# Fitting a nanobody to a bacterial multi-ubiquitin domain-containing protein

The surface covered by this nanobody centred on a short helix of its target, a bacterial multi-ubiquitin domain-containing protein. Glutamates lay beside nonpolar side chains on that helix, and the site extended over neighbouring strands, loops and a proline-rich N-terminal stretch.

Target sequence: MSALPNVKPYDPGDKAPKPEKTVTIVINGQQKTVGKQEELTFEEVVTLSGEVPSPGSVGVQYSIQYTRGHGSKPAGTLVEGQSVKVKDGMEFDVTPTNRS

Starting nanobody sequence: QVQLVESGGGLVQPGGSLRLSCAASGFSPLFKSRLRMGWFRQAPGQGLEAVAAIRISSGSTYYADSVKGRFTISRDNSKNTLYLQMNSLRAEDTAVYYCAAQSVIPPPVLINPLYWGQGTLVTVSS

Modelled complex:
Amino acid sequence: MSALPNVKPYDPGDKAPKPEKTVTIVINGQQKTVGKQEELTFEEVVTLSGEVPSPGSVGVQYSIQYTRGHGSKPAGTLVEGQSVKVKDGMEFDVTPTNRS
Amino acid sequence: QVQLVESGGGLVQPGGSLRLSCAASGFSPLFKSRLRMGWFRQAPGQGLEAVAAIRISSGSTYYADSVKGRFTISRDNSKNTLYLQMNSLRAEDTAVYYCAAQSVIPPPVLINPLYWGQGTLVTVSS
């Protein structure tokens, strides 16, 4: 499949409340700033990674592993339908698992 | 599993109307709370153009200048269905129209939509 079309980011001026405090997480080696109290879904982690499907495509699957999470479960797999609370320095590895 | 299924495309004369629908399912609850849905179109030989979008939680809308006053985006929460009412259609509205979904994540970062429908063709021609 060809690379994603050059779709300009769409910013509607939606004014979500700014979080009082933020943390830095790392997704596929790139730093992202999110609210300290945020809980990110599987889908949101994929979106932040930039691993997004093209228009008209079907069925793209992803694998997400994380490390440096909260104490009792500092590493694990994040699957569709799940979410995880962020922690400063938390690392995510997002890999597409279906290329056809 | 998330699915977006468009319908309502077809052939229509200039000045006519069409109503596009997008049936949506499979979103996780937290993603749904931050959900922004919209319509994109791609005319032959052109790139994708954002047409209209609505933030589900607030009802806040966006319209491209080329469609303002002619197109209306709306949602029926009871049916998890997004609509695009297209009035006063012109030949330049001819395109494949895609339903799309994205999250608005604090601090707000909006890149490409995560989910796309398969597209529905709208042809405006005499």
């Amino acid at each position: 499949m060809s690379a994603l079309p050059n779709v300009k980011p769409y910013d509607p001026g939606d004014k979500a409340p700014k979080p009082e405090k933020t943390v830095t997480i790392v997704i596929n080696g790139q730093q992202k700033t999110v609210g300290k109290q945020e809980e990110l879904t599987f889908e949101e982690v994929v979106t932040l990674s930039g691993e997004v499907p093209s228009p008209g495509s079907v069925g793209v699957q992803y694998s997400i592993q994380y490390t440096r999470g909260h104490g009792s479960k500092p590493a694990g797999t994040l699957v569709e339908g799940q979410s995880v609370k962020v922690k400063d320095g938390m690392e995510f590895d997002v890999t597409p698992t279906n290329r056809s | 599993q998330v699915q977006l299924v468009e319908s309502g495309g077809g052939l229509v004369q200039p000045g006519g109307s069409l109503r596009l629908s997008c049936a949506a399912s499979g979103f996780s609850p937290l993603f749904k709370s931050r959900l922004r849905m919209g319509w994109f179109r791609q005319a032959p030989g052109q790139g994708l153009e954002a047409v209209a979008a609505i933030r589900i939680s607030s009802g806040s809308t966006y319209y491209a200048d080329s469609v303002k006053g002619r197109f209306t985006i709306s949602r029926d929460n009871s049916k998890n269905t997004l609509y695009l009412q297209m009035n006063s259609l012109r030949a330049e509205d001819t395109a494949v129209y895609y339903c799309a979904a994205q999250s608005v994540i604090p601090p707000p970062v909006l890149i490409n939509p995560l989910y796309w429908g398969q597209g529905t063709l709208v042809t405006v021609s005499s």

Residues were numbered sequentially along each chain, without an antibody numbering scheme. Every structure and every effect on binding was computed by a predictive model, and none was measured. Each design carried one swap and was compared with the parent sequence, meaning the best design up to that point.

## CDR3 along the target helix and the loop beyond it

With N to Q at position 112, the design came out level with the parent sequence in the prediction, and N stayed. Both amides rested against target V52, so the extra methylene of glutamine appeared to reach nothing useful.

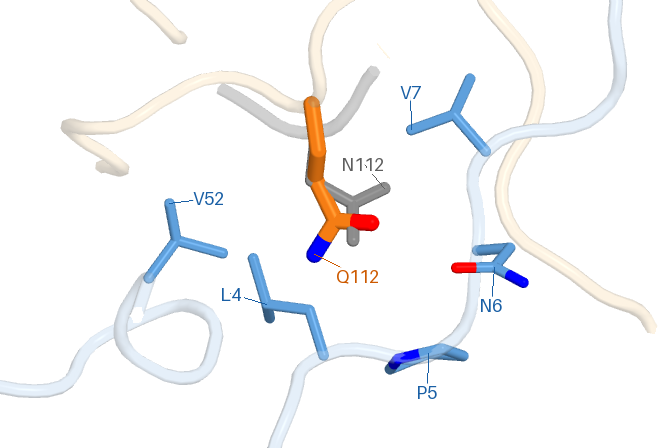
N to Q at position 112, with the old side chain in gray, the new one in orange and target residues, including V7 and V52, in blue. The close-ups each come from a single predicted structure, whose polar contacts are dashed; a bond that most other predictions lack is treated as absent in the text.

The swap of I to F at position 105 was predicted to bind more tightly and was carried forward. Isoleucine had touched target E44 and L48, whereas phenylalanine lay against target E38, L40 and E44. Elsewhere, binder L114 gained target P53 and binder P107 lost target V34. The broad ring may have better spanned the space between the helix and the adjoining strand.

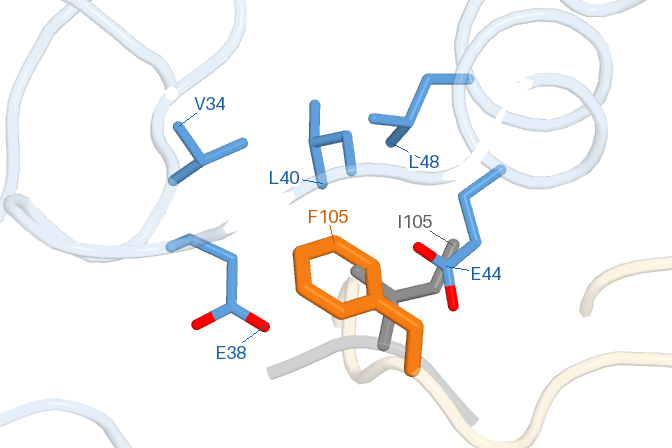
I to F at position 105, among target V34, E38, L40, E44 and L48.

## Around the glutamates of the helix

R to K at position 34, in CDR1, came out far behind in the prediction. Arginine had formed salt bridges with target E38 and E44 and a hydrogen bond to the backbone of target E39. With lysine, the nanobody could not be placed reliably. Since the charge was preserved, the likely loss was arginine's guanidinium group, which can donate hydrogen bonds in several directions across a wide span.

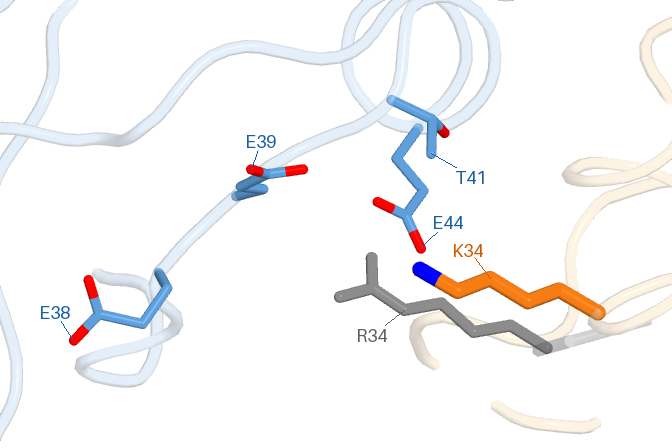
R to K at position 34, with target E38, E39, T41 and E44.

The design with L to S at position 114 was predicted to bind far more weakly. Leucine had sat against target E43, V46 and P53, and the serine variant had no dependable modelled position. A small polar side chain probably left this largely nonpolar patch uncovered.

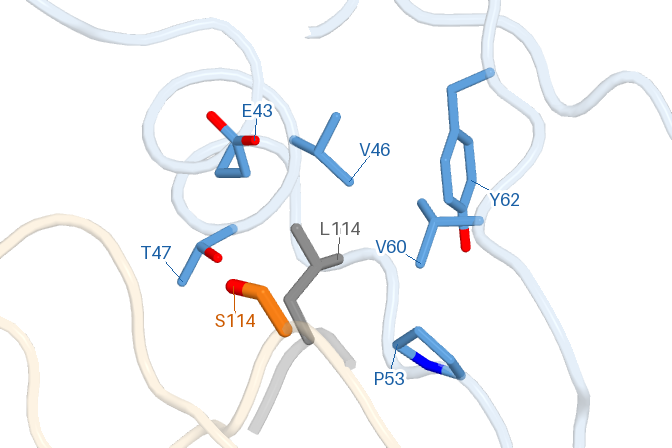
L to S at position 114, overlaid on the earlier design's pose near target E43, V46 and P53.

Swapping S to Y at position 103 put the design far behind in the prediction. Serine had nestled against target E44 and hydrogen-bonded to it. Tyrosine also has a hydroxyl, but at the end of a bulky ring. Crowding was a plausible cause, although the variant's complex was too uncertain to show it.

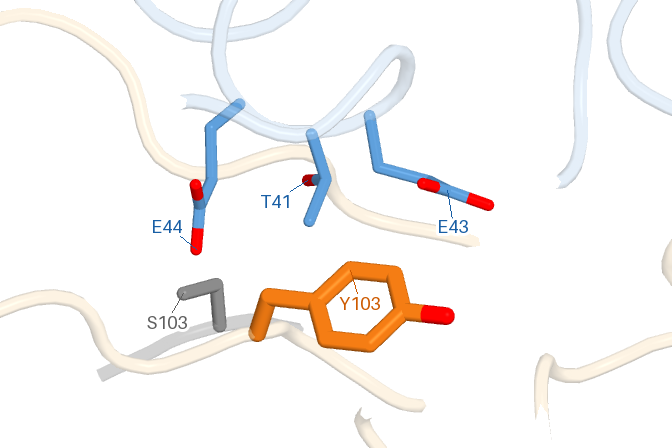
S to Y at position 103, superimposed on the earlier design's pose beside target T41, E43 and E44.

## The N-terminal stretch and the far end of the helix

R to Y at position 36 was predicted to weaken binding. In the parent sequence, this arginine made a salt bridge with target D14. Neutral tyrosine could not supply that charge pairing, which may be why no trustworthy arrangement of the complex emerged.

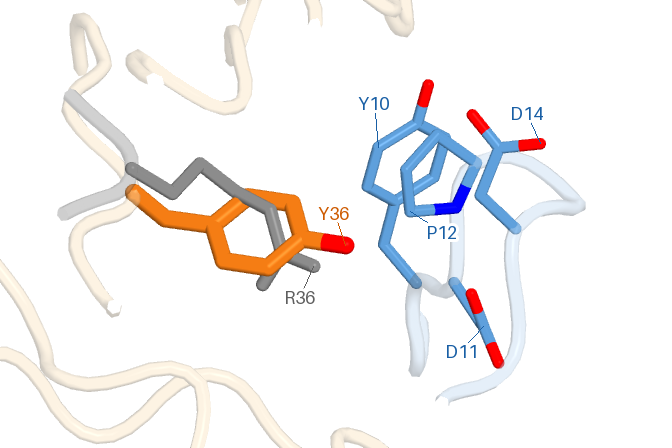
R to Y at position 36, facing target Y10, D11, P12 and D14.

N to D at position 112 came out behind in the prediction. Aspartate touched target V52 just as asparagine had, so the contacts did not explain the result. Given that neutral glutamine had been tolerated, a negative charge may have been unwelcome against this nonpolar residue.

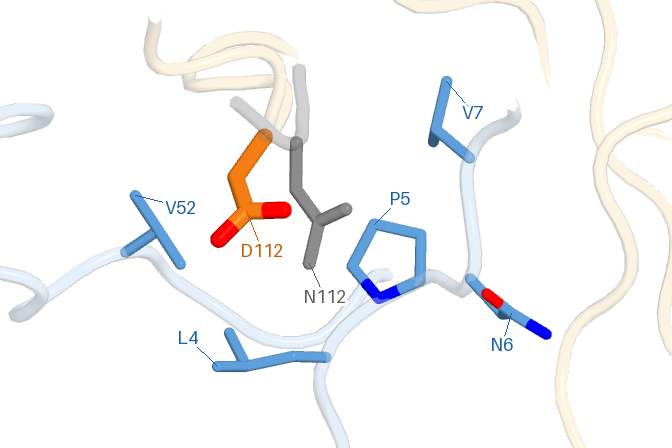
N to D at position 112, near target N6, V7 and V52.

For R to F at position 36, the prediction was much weaker binding. Phenylalanine had no way to replace the salt bridge to target D14, and the nanobody's placement became uncertain. As with tyrosine, an aromatic ring seemed a poor substitute for a flexible, charged side chain.

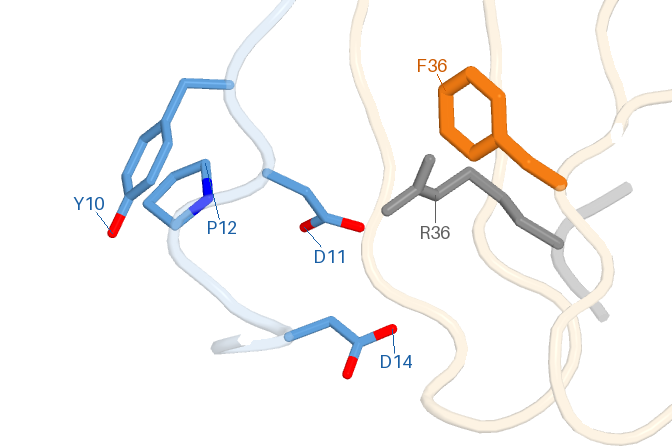
R to F at position 36, alongside target Y10, D11, P12 and D14.

The design with L to Y at position 114 came out far ahead in the prediction and became the parent sequence. Tyrosine kept leucine's contacts with target E43, V46 and P53 and also reached target Y62. Read alongside the serine result, this suggested a patch that rewarded fuller coverage by a large side chain.

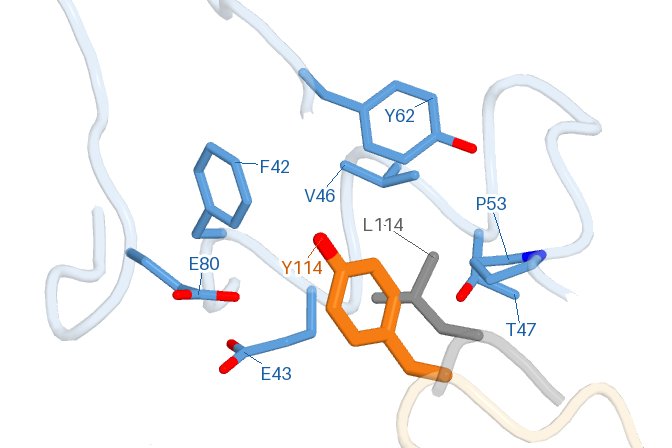
L to Y at position 114, with target residues including E43, V46, P53 and Y62.

## CDR1 and CDR2 across the site

R to S at position 36 was predicted to bind more weakly. In the updated parent sequence, arginine leaned on target P12 and hydrogen-bonded to the backbone of target D14. Serine, probably too short to reach either, held no consistent contact. The nanobody shifted, bringing binder N112 onto target T47 and binder W116 onto target P53, without making up the difference.

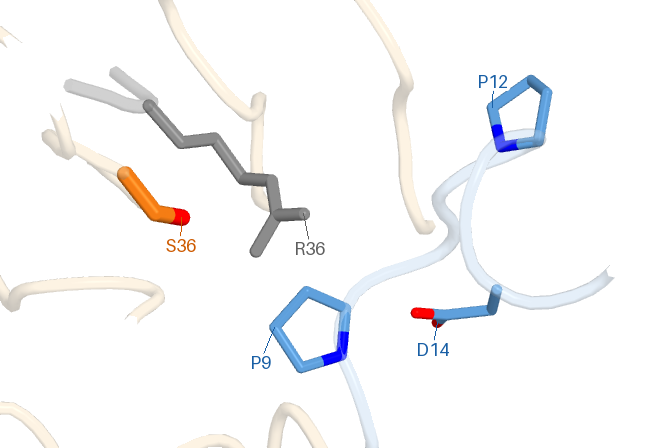
R to S at position 36, with target P9, P12 and D14.

With F to Y at position 31, the design fell behind in the prediction. Phenylalanine had lain against target E43, while tyrosine met target T41 instead. Accommodating the added hydroxyl may have drawn the ring away from a better resting place.

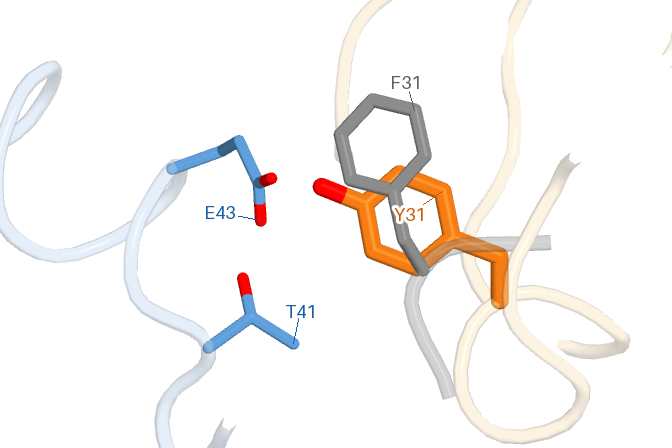
F to Y at position 31, beside target T41 and E43.

Weaker binding was predicted for R to L at position 36. Leucine touched target Y10 in place of P12 and D14, and the nanobody moved. The backbone of binder S60 gained a hydrogen bond to target Y10, and binder V109 also met that ring, but binder R55 lost its packing against target D14. The new contacts apparently could not replace those around the aspartate.

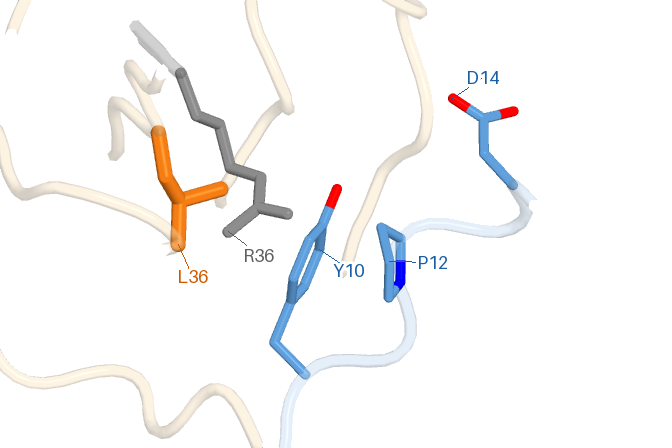
R to L at position 36, with target Y10, P12 and D14.

Y to N at position 62, in the binder's CDR2, left predicted binding about the same. Tyrosine had rested on target Y10 and P12, whereas asparagine found no lasting partner, and the nanobody settled differently. The parent sequence kept tyrosine, although its contacts seemed dispensable: a residue can touch the target without contributing much.

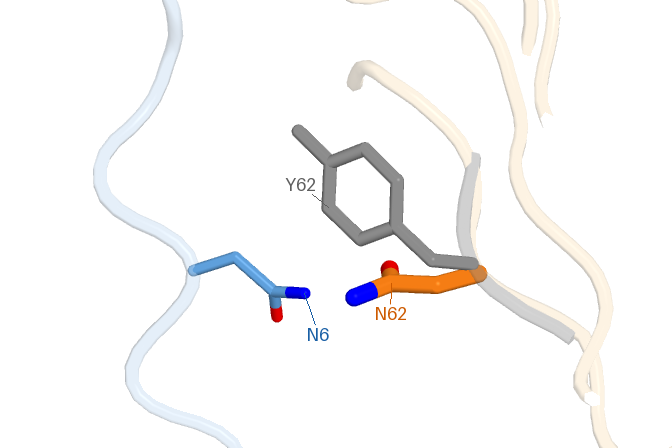
Y to N at position 62, with the old binder laid onto the new pose and target N6 drawn.

## The start of the helix and the adjoining strand

S to E at position 103 came out far behind in the prediction, with no reliable placement of the nanobody. Where serine had hydrogen-bonded to target E44, glutamate would have brought both extra bulk and a like charge. Together with the tyrosine swap, this pointed to a tight space suited to a small hydrogen-bond donor.

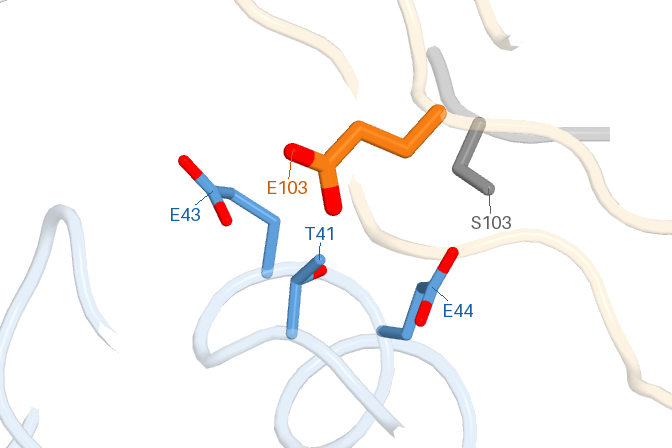
S to E at position 103, overlaid on the earlier design's pose with target T41, E43 and E44.

The swap of L to I at position 30 made no appreciable difference in the prediction, so leucine remained. Both isomers contacted target E39 and T41, suggesting that the branching of the side chain mattered little here.

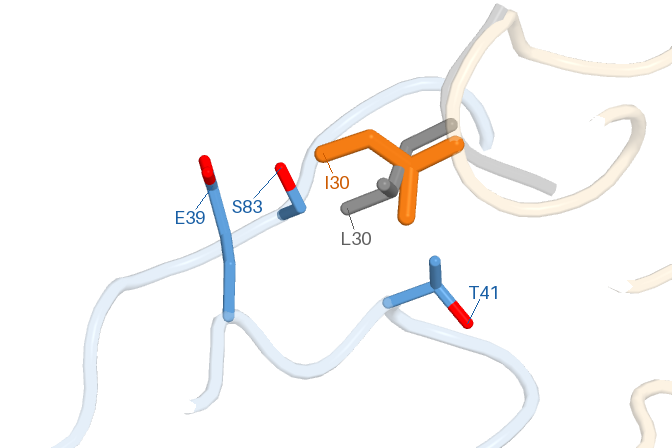
L to I at position 30, near target E39, T41 and S83.

The design with L to K at position 30 was predicted to bind far more weakly. Lysine still touched target E39 and T41, but it formed no salt bridge with the glutamate, and the nanobody shifted. The contacts alone did not account for so large a drop. One possibility was that this spot needed nonpolar packing and made a partly buried charge costly.

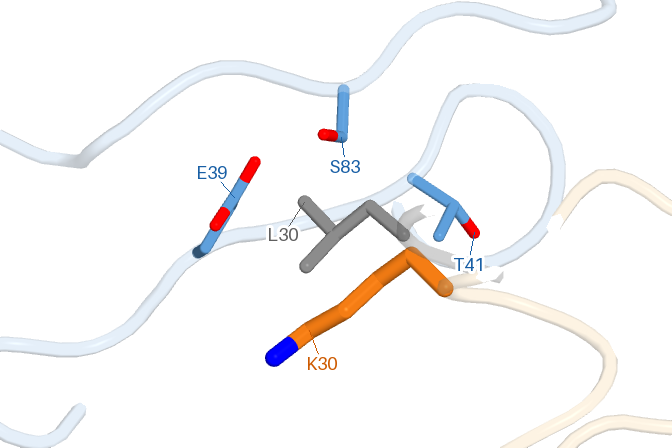
L to K at position 30, near target E39, T41 and S83.

## Between the N-terminal stretch and the folded domain

P to Y at position 106 came out ahead in the prediction and entered the parent sequence. Proline had touched target L48, while tyrosine reached target K18, P19 and V34. Binder V104 gained target K15, and binder L48 formed a backbone-to-backbone hydrogen bond with target N6. Binder F105 traded target E38 and L40 for T47. The benefit could have come from the larger ring, from releasing proline's constraint on the loop, or from both.

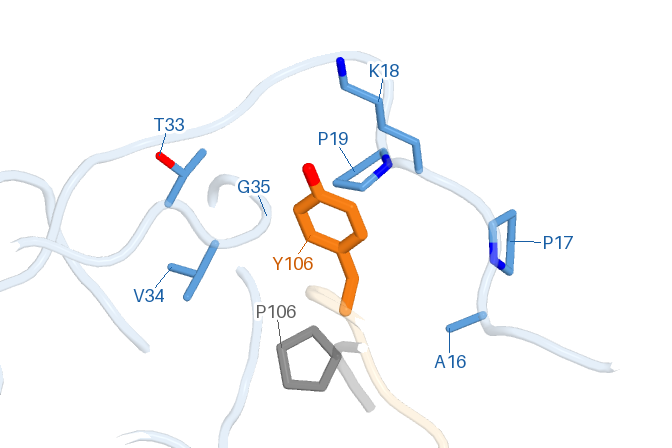
P to Y at position 106, with target residues including K18, P19 and V34.

On this parent sequence, R to Y at position 36 was predicted to bind more weakly. Tyrosine only grazed target Y10 and P12, and arginine's hydrogen bond to the backbone of target D14 was gone. Binder Y62 also lost target P12, and binder N112 lost target T47. The preference for arginine thus held after CDR3 had changed.

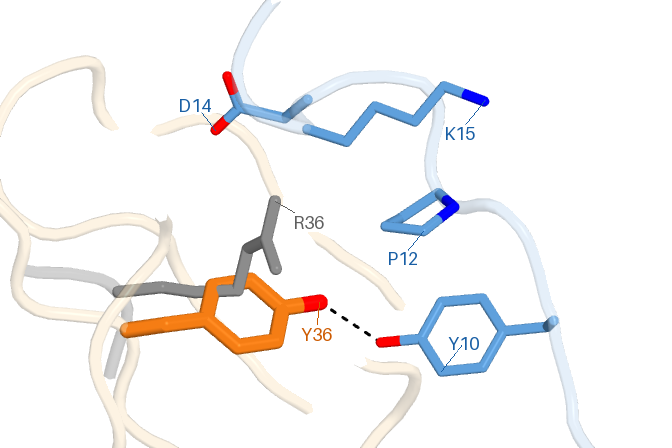
R to Y at position 36, beside target Y10, P12, D14 and K15.

With F to N at position 105, the design came out roughly even in the prediction, and phenylalanine was retained. The ring had covered target E44, T47 and L48, whereas asparagine stayed against target E44 and hydrogen-bonded to it and to E38. Binder L110 gained target T47 as binder V109 and N112 lost it, and binder W116 replaced binder I111 on target V7. Polar bonding appeared to offset the lost packing.

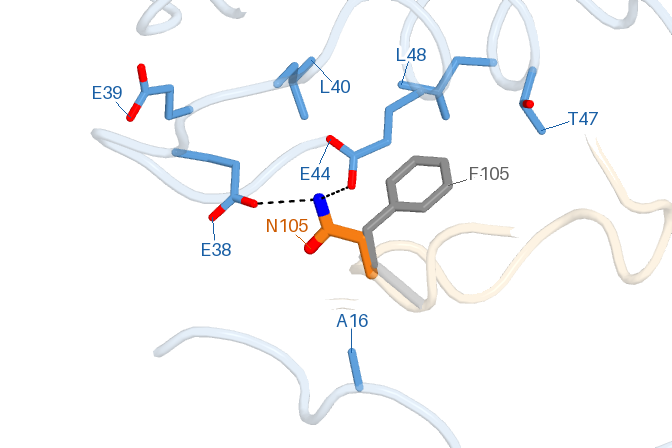
F to N at position 105, with target residues including E38, E44, T47 and L48.

## The interface as a whole

The best design combined I to F at position 105, P to Y at position 106 and L to Y at position 114, all in CDR3. It came out far ahead of the starting nanobody in the prediction, with a confidently modelled interface.

Final nanobody sequence: QVQLVESGGGLVQPGGSLRLSCAASGFSPLFKSRLRMGWFRQAPGQGLEAVAAIRISSGSTYYADSVKGRFTISRDNSKNTLYLQMNSLRAEDTAVYYCAAQSVFYPPVLINPYYWGQGTLVTVSS

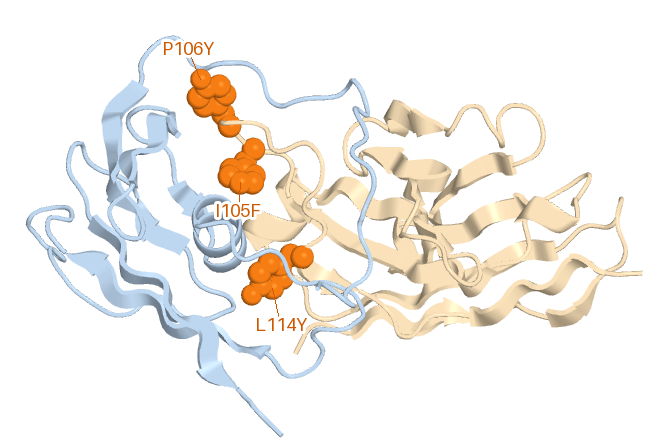
The whole final complex, with the target in pale blue, the binder in pale orange and the side chains that differ from the start as orange spheres.

The predictions favored a binder that met the target's acidic residues with specific polar partners. These were binder R34 against target E38 and E44, the small hydroxyl of binder S103 against target E44, and binder R36 reaching target D14. Around them, the predictions favored aromatic side chains in CDR3, above all binder Y114 over target V46, P53 and Y62, and also binder Y106 against target K18, P19 and V34. Binder position 105 was served about equally by a phenylalanine ring or a hydrogen-bonding asparagine.

Elsewhere on the binder, the predictions favored leucine or isoleucine at 30, phenylalanine over tyrosine at 31 and a neutral amide at 112, while position 62 tolerated the loss of its ring. They argued against replacing R34 or R36, even with lysine in the case of R34, and against bulky or acidic residues at 103, a small polar residue at 114, lysine at 30 and aspartate at 112.